Fitting a helical minibinder to a Streptomyces inorganic diphosphatase

How does a small protein hold a surface made mostly of hydrocarbon and backbone? This site on a Streptomyces inorganic diphosphatase offers aliphatic and aromatic side chains edged by loops, and a binder must cover them while satisfying the polar groups in between. All structures here are modeled, so every binding effect is a prediction rather than a measurement.

The target sequence: MRALPVLVEATSGSSFTPGLLPEPAESWAGHPLLTGCAVGEGYVVDSLAPDGEPADALVLMEEPALPGRVVPARPVALLRVAVDGERSEVLVCVQADSTVFENVSDVRDLLSWHADERALSQVLARFGSSHAWQVLGWQERQAAEKYAYRARHDFEESLEGPVPPG

The starting binder, 67 residues in two helices: HHFSPIEAIIIYLQLKANYFQLQYLYNKVKKESDGSSKTEKILKFLEKQIKKTKKQIEEYIEMLAQQ

The two are predicted to dock like this:
Amino acid sequence: MRALPVLVEATSGSSFTPGLLPEPAESWAGHPLLTGCAVGEGYVVDSLAPDGEPADALVLMEEPALPGRVVPARPVALLRVAVDGERSEVLVCVQADSTVFENVSDVRDLLSWHADERALSQVLARFGSSHAWQVLGWQERQAAEKYAYRARHDFEESLEGPVPPG
Amino acid sequence: HHFSPIEAIIIYLQLKANYFQLQYLYNKVKKESDGSSKTEKILKFLEKQIKKTKKQIEEYIEMLAQQ
């Protein structure tokens, strides 16, 4: 699948940067490893999800993006959620041309925890279920690609729909 | 302090992204290594950071499991 254009609205990363490990800063100031990766929150440009909003996306990036920047993204998983009982989906992507993420290709690469991948998925799902916002599960790359294709196709079709006469 | 589910997922993904970056850097330095003491110090530093990040992920998941 070709890269998706994701417009980044917000970037998260300050709480868990490598700067939490102070010893290296003195010895390695200016080395690339001190530039932390970020997670971009945004949506797929020119897309229409079933709820009438653009398709939501999270993008793992090599560095933070300014709000409003469009980042080329490659889907690797589809996060399924329910908000007040209404199902929706969030694409989970990596920056498309990144060498850092070149081996991150599918959901198992995001959730792998050599000891217990299934337990991790269950913890994340159980955590969400105590609120109006629930994590229903994670789907693989093919599901993410199908969802993204459908959302972009539905947007294109919405441009051709009839307009009520004024 | 309580996290929303989406915040919890974003923090998890942030930690994974950092882990992927450290693994990439470690492998790159190791592949290009000439065996010098400078290269060995960098590899040791990256190995230490990888272990710390993995521990952070483990502690984070344990924290979520207690919620």
């Amino acid at each position: 699948m070709r890269a998706l254009p994701v417009l980044v609205e917000a970037t998260s990363g300050s709480s868990f940067t490598p700067g939490l490990l102070p010893e290296p800063a003195e010895s390695w100031a200016g080395h690339p490893l001190l530039t932390g990766c970020a997670v971009g929150e945004g949506y797929v440009v020119d897309s229409l999800a079933p709820d009438g909003e653009p398709a939501d996306a999270l993008v793992l990036m090599e560095e933070p993006a300014l709000p409003g920047r469009v980042v080329p993204a490659r889907p690797v998983a589809l996060l399924r959620v329910a908000v007040d009982g209404e199902r929706s989906e969030v694409l989970v992507c990596v920056q498309a041309d990144s060498t850092v993420f070149e081996n991150v290709s599918d959901v198992r690469d995001l959730l792998s925890w050599h000891a217990d991948e299934r337990a991790l998925s269950q913890v994340l799902a159980r955590f969400g279920s105590s609120h109006a916002w629930q994590v229903l599960g994670w789907q693989e790359r093919q599901a993410a690609e199908k969802y993204a294709y459908r959302a972009r196709h539905d947007f294109e079709e919405s441009l051709e729909g009839p307009v009520p006469p004024g | 302090h309580h996290f929303s589910p989406i915040e919890a997922i974003i923090i998890y993904l942030q930690l994974k992204a950092n882990y992927f970056q450290l693994q990439y850097l470690y492998n790159k330095v190791k592949k290009e290594s000439d065996g010098s003491s400078k290269t060995e110090k960098i590899l040791k530093f990256l190995e230490k950071q990888i272990k710390k990040t993995k521990k952070q992920i483990e502690e984070y998941i344990e924290m979520l499991a207690q919620q």

The first helix makes most of the contacts. Mutations always refer to the binder, and each variant is compared with the parent sequence, the best design so far.

Is Q21K/I42Y better, worse or a tie? Better, by prediction. K21 keeps the glutamine's contacts with target C37 and V100 and adds hydrogen bonds to T35 and its backbone. Y42 reaches target W28, where isoleucine had no steady partner. Either could explain the gain, and both enter the parent sequence.

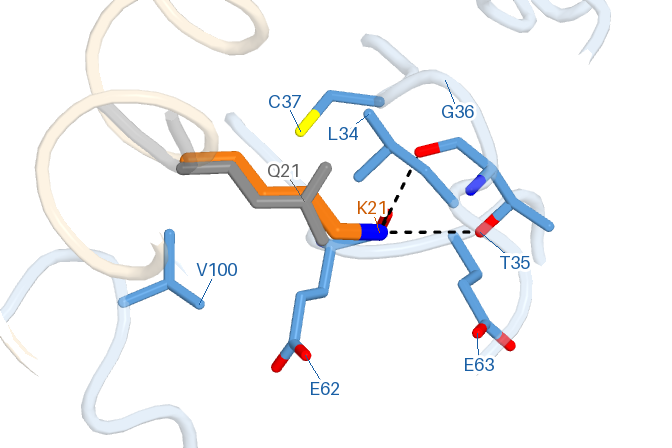
Q21K near target T35, C37 and V100, with the old side chain gray, the new one orange and target residues blue. The close-ups each come from a single predicted structure, whose polar contacts are dashed; the description keeps to bonds found in a majority of the models.

Does F3K/L13R/A17E gain or lose affinity? It is predicted to lose a great deal, and no reliable binding mode emerges. In the parent, F3 touches target F127, L13 meets target L60 and V92, and A17 faces target C37, L60 and F101. Three charges in nonpolar surroundings probably cost too much desolvation.

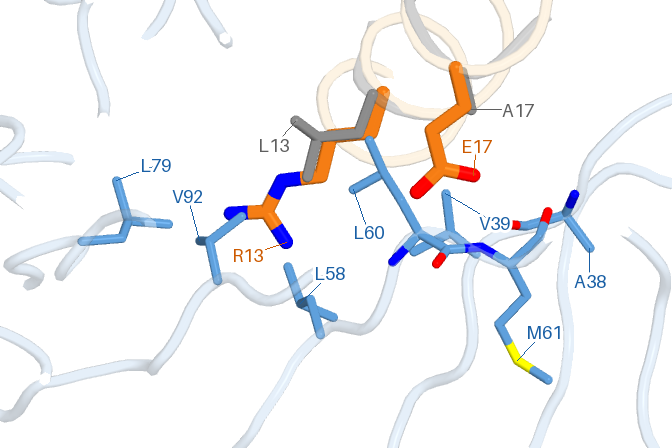
L13R and A17E laid onto the parent's pose, near target L58, L60 and V92.

What does A17W/F20Y do to the strength of the complex? It weakens the modeled complex greatly, leaving the binder's placement uncertain. Tryptophan may not fit alanine's space, while tyrosine adds a hydroxyl to a ring lying against target L60, F101, V104 and L110.

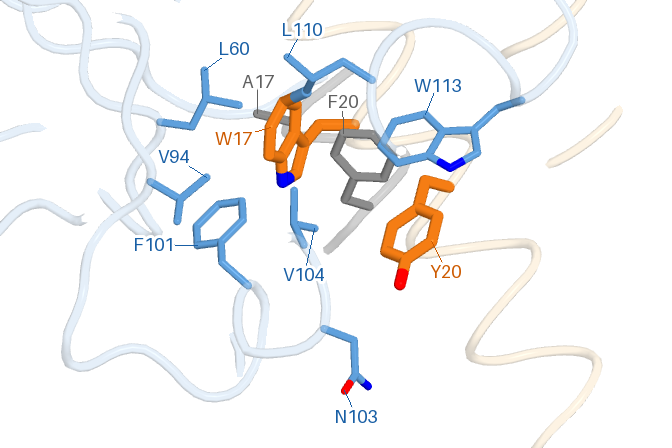
A17W and F20Y near target L60, F101 and V104.

Would I57V/L64H make binding worse or better? Much worse, by prediction. V57 still touches target W113, and H64 still meets target V123 and F127, but the binder shifts, and its K16 and Y24 lose hydrogen bonds to target S112 and T99 as others form. Polar histidine may suit this patch poorly, though the contacts don't settle it.

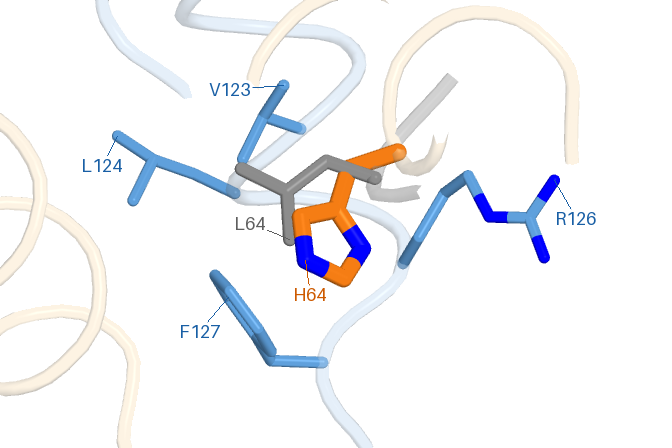
L64H beside target V123 and F127.

Is A17D/F20L at least as good as the parent sequence? No, it is predicted to fall far short, with no trustworthy arrangement. Aspartate brings charge toward target L60 and F101, and leucine removes the ring covering those same residues. Either could be costly.

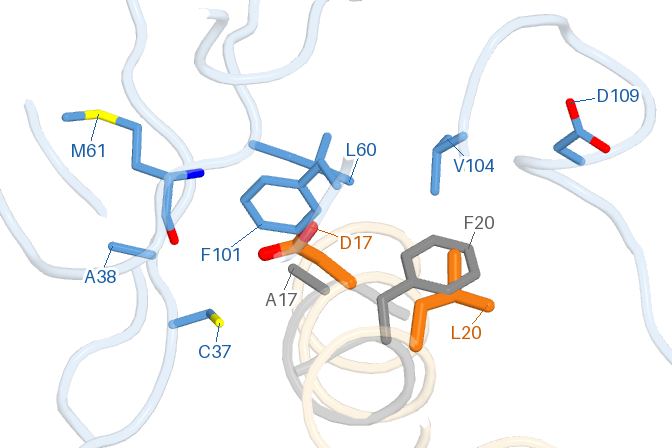
F20L and A17D laid onto the parent's pose, near target C37, L60 and F101.

With I9V/N18R/T39S, is the complex more or less stable? Less stable, as computed. V9 keeps target L79, L124 and W138 but loses V135. R18 gains a salt bridge to target E23, yet gives up asparagine's hydrogen bond to the C37 backbone, and the binder moves. Position 39 has no steady partner either way. A new salt bridge does not guarantee a predicted gain.

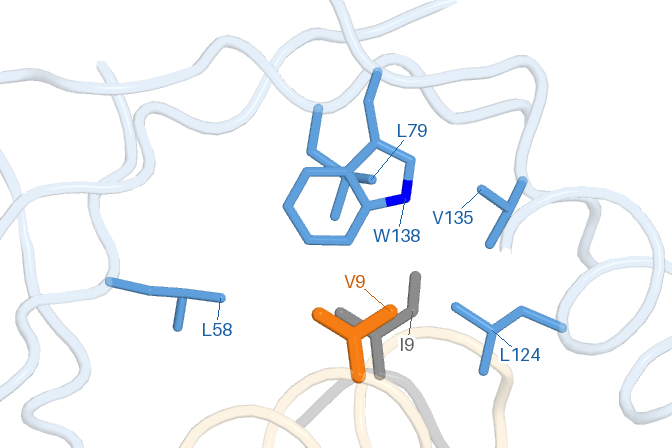
I9V among target L79, L124, V135 and W138.

Where does F3Y/E58K land: better, worse or tied? A predicted tie. Y3 only grazes target F127, and K58 drops the glutamate's contact with target W113. Those contacts seem dispensable, or are offset by new ones such as Q67 of the binder meeting target F127.

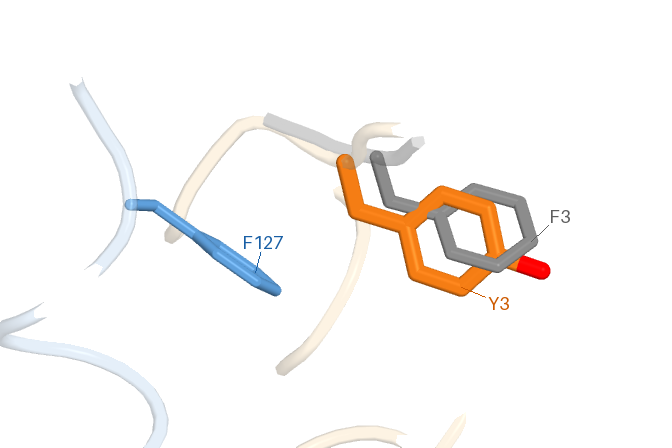
F3Y beside target F127.

Does F3L/L64M gain affinity or lose it? Neither; predicted affinity is about unchanged. L3 lets go of target F127, while M64 keeps that ring but loses target V123. Methionine preserves leucine's nonpolar character, which may be enough here.

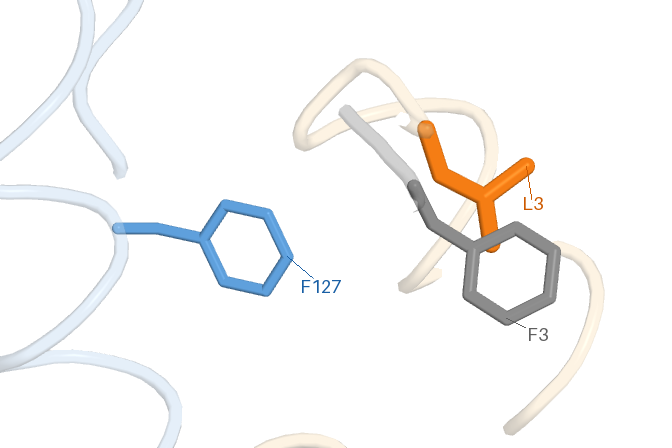
F3L near target F127.

How does I6F/N18Y/Q56Y affect the strength of the complex? Not notably, in the prediction. F6 adds target L58 to its W133 contact. Y18 trades the hydrogen bond to target C37 for a spread across L20, L21 and L34, and Y56, where glutamine only brushed target F16, bonds to its backbone. The extra contacts bring no clear benefit, and the parent stays.

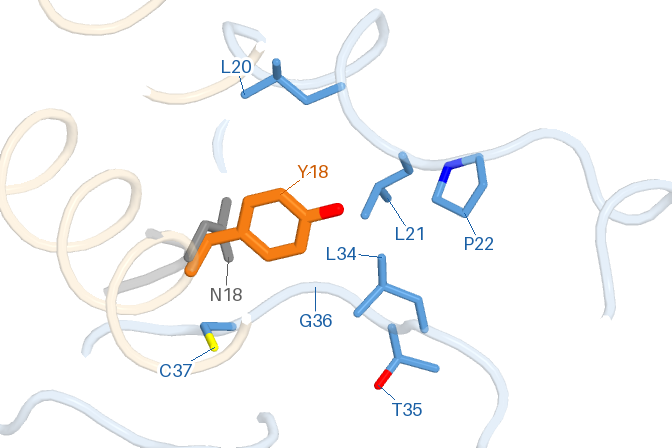
N18Y near target L20, L21, L34 and C37.

Would A8K/I10V bind better or worse? Neither, the model suggests. K8 skims target F127, which alanine rested against, and V10 retains target V39 and L58 while losing E41. Lysine's flexibility may let its charge stay in water.

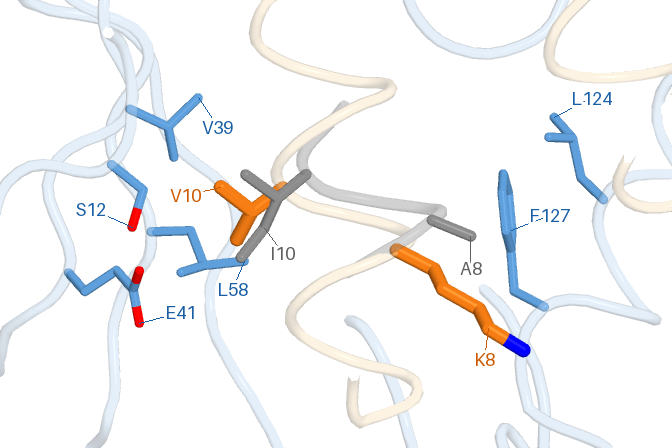
I10V and A8K near target V39, E41, L58 and F127.

Does I9M/Y24F at least match the parent sequence? No, its predicted binding falls short. M9 keeps target W138 but loses L79, L124 and V135. F24 still lies against target T99 and V100, but lacks the hydroxyl that bonded to T99. Either loss could be responsible.

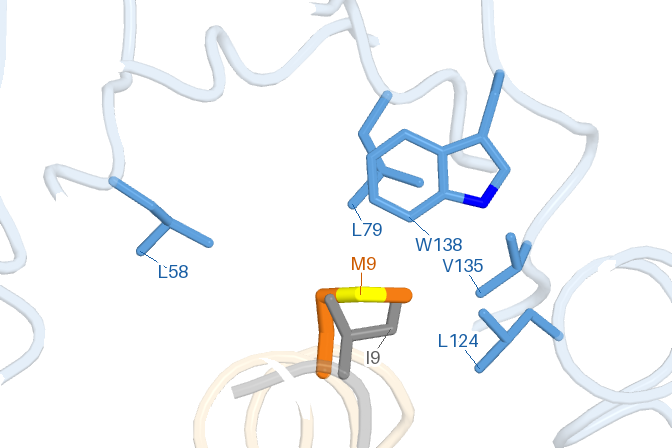
I9M near target L79, L124, V135 and W138.

Would I10L/L13K leave the complex more or less stable? Far less stable by prediction, with no dependable docking. Leucine changes the branching beside target V39 and L58, but the likelier culprit is lysine facing target L60 and V92, which echoes the arginine tried there.

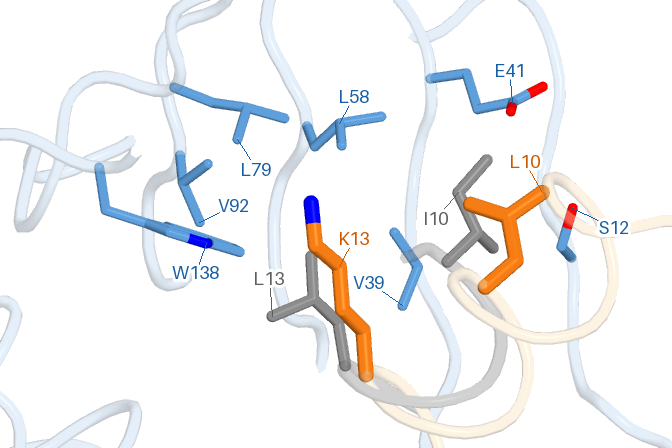
I10L and L13K laid onto the parent's pose, near target V39, L58 and V92.

Should we call I6K/S37K/Y60F better, worse or a tie? Better, as modeled. K6 keeps isoleucine's contact with target W133 and adds a salt bridge to target E41, a good match for a hydrocarbon stem with a charged tip. Positions 37 and 60 have no steady partners before or after. The bridge is a plausible but unisolated cause, and all three mutations join the parent sequence.

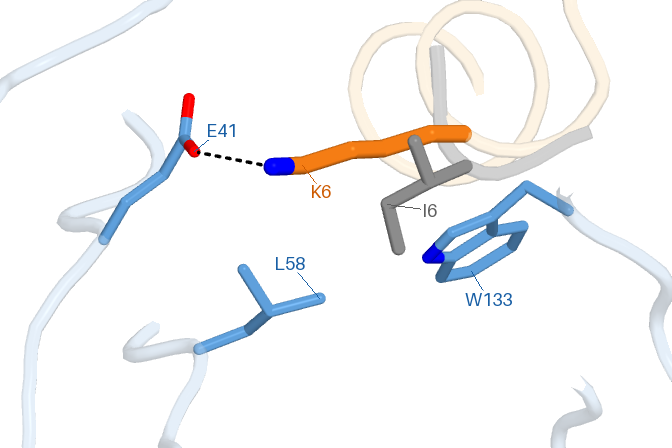
I6K near target E41, L58 and W133.

Is affinity gained or lost with K6D/L64H? Much is lost, by prediction, and the binder finds no convincing position. Aspartate would replace the salt bridge to target E41 with repulsion, and histidine again displaces the leucine beside target V123.

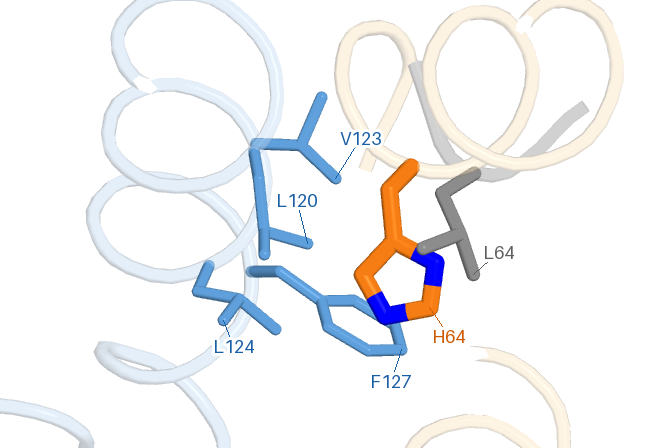
L64H laid onto the parent's pose, near target V123 and F127.

What does S4K/P5D/I61A do to the complex? It greatly weakens predicted binding, and the binder shifts. P5 nestled against target F127, H131 and W133, which D5 merely brushes. A61 gives up isoleucine's contacts with target D116 and A119 for faint ones nearby, and position 4 stays marginal. Lost nonpolar contact on both helices is a reasonable explanation.

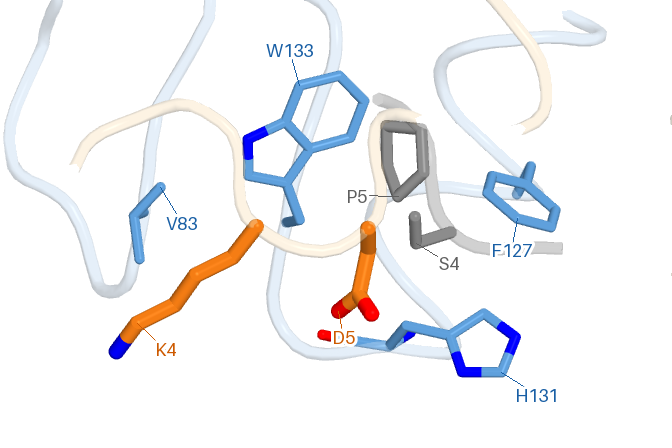
P5D and S4K near target F127, H131 and W133, with the old binder laid onto the new pose.

Would A17R/F60L make the binder worse or better? Far worse in the prediction, with no credible bound arrangement. Binder F60 has no steady contact to lose, so suspicion falls on a long, charged arginine aimed at target C37, L60 and F101.

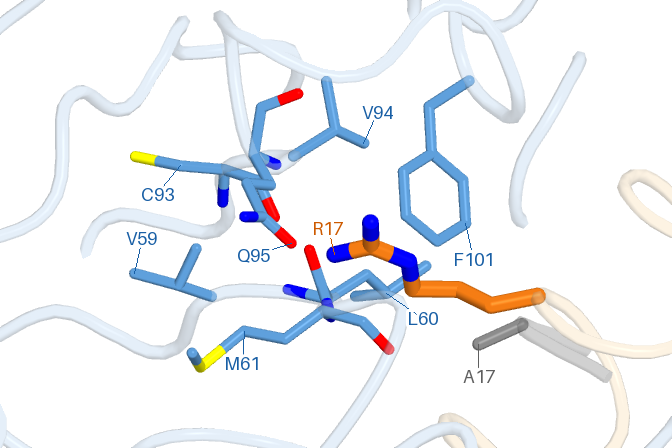
A17R laid onto the parent's pose, near target L60, V94 and F101.

Can E7D/A17D equal or beat the parent sequence? No, it is expected to fall far short, and its placement is unresolved. Shortening E7 could cost its contact with target F16, but position 17 again looks more serious, since even a small charged group would face target L60 and F101.

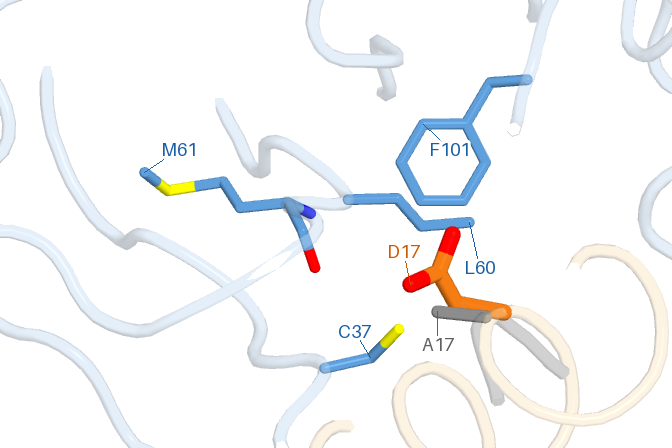
A17D laid onto the parent's pose, near target C37, L60 and F101.

Does L13K/Q56W make the complex more or less stable? Much less stable, as computed, with no well-defined complex. Q56 has no steady partner, and tyrosine was tolerated there, though tryptophan is bulkier. Lysine replacing the leucine against target L58, L60 and V92 seems the likelier problem.

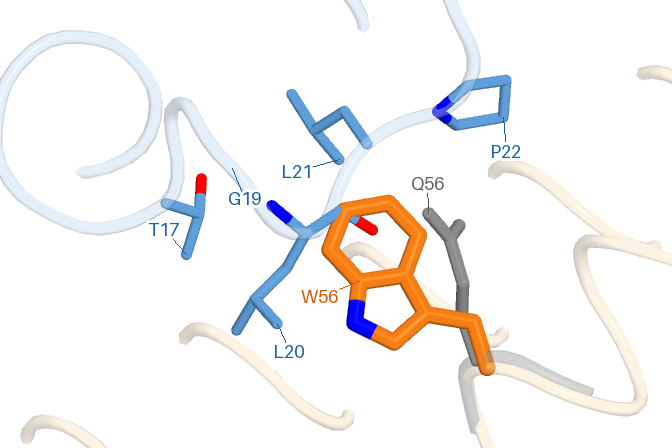
Q56W laid onto the parent's pose, near target T17, L20 and L21.

Is I9V/K38E better, worse or level? Better, by prediction. V9 loses target L79, L124 and V135, keeps W133 and picks up W138. E38 lightly touches target A29 and H31, where lysine had no steady contact. These changes don't clearly explain the gain, and I9V also appeared in a variant that fared worse, so its value alone is unknown. Both mutations are kept.

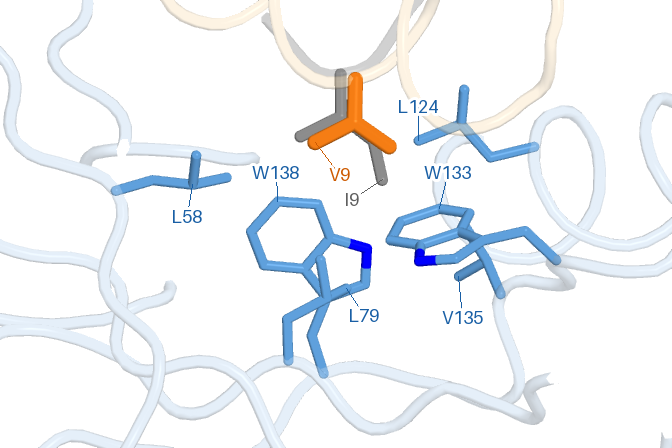
I9V near target L79, W133 and W138.

That variant is the best overall, predicted to bind far better than the start, with a confidently modeled interface. It carries I6K/I9V/Q21K/S37K/K38E/I42Y/Y60F.

The final binder: HHFSPKEAVIIYLQLKANYFKLQYLYNKVKKESDGSKETEKYLKFLEKQIKKTKKQIEEFIEMLAQQ

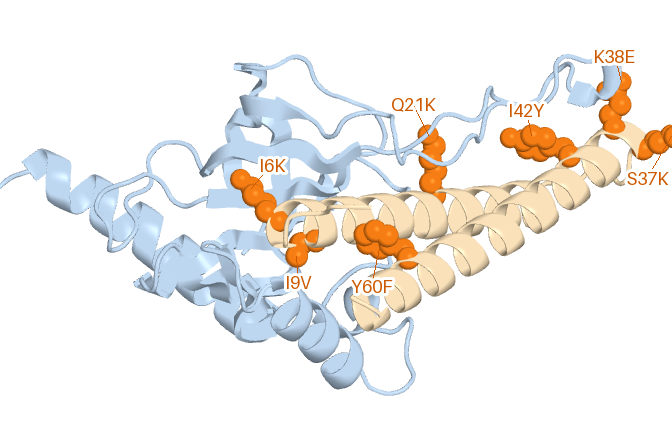
The final complex, target pale blue and binder pale orange, with side chains that differ from the start as orange spheres.

So what does this target want? The predictions favor a nonpolar center on the binder's first helix: leucine at 13, alanine at 17 and phenylalanine at 20, together covering target L60, V92, F101 and V104. Toward the target's W133 and W138 they favor proline at 5 and a branched aliphatic residue at 9. On the second helix, they favor nonpolar side chains at 61 and 64, near target L120 and F127.

Around that center, they favor polar groups with partners: binder K6 with target E41, K21 with target T35, and Y24 with target T99, along with Y42 against target W28. Binder positions 3, 8 and 58 appear forgiving. Avoid charge at 13 or 17, bulk at 17, aspartate at 5 or 6 and histidine at 64. Each appeared only in variants predicted to be far worse, though always alongside other mutations.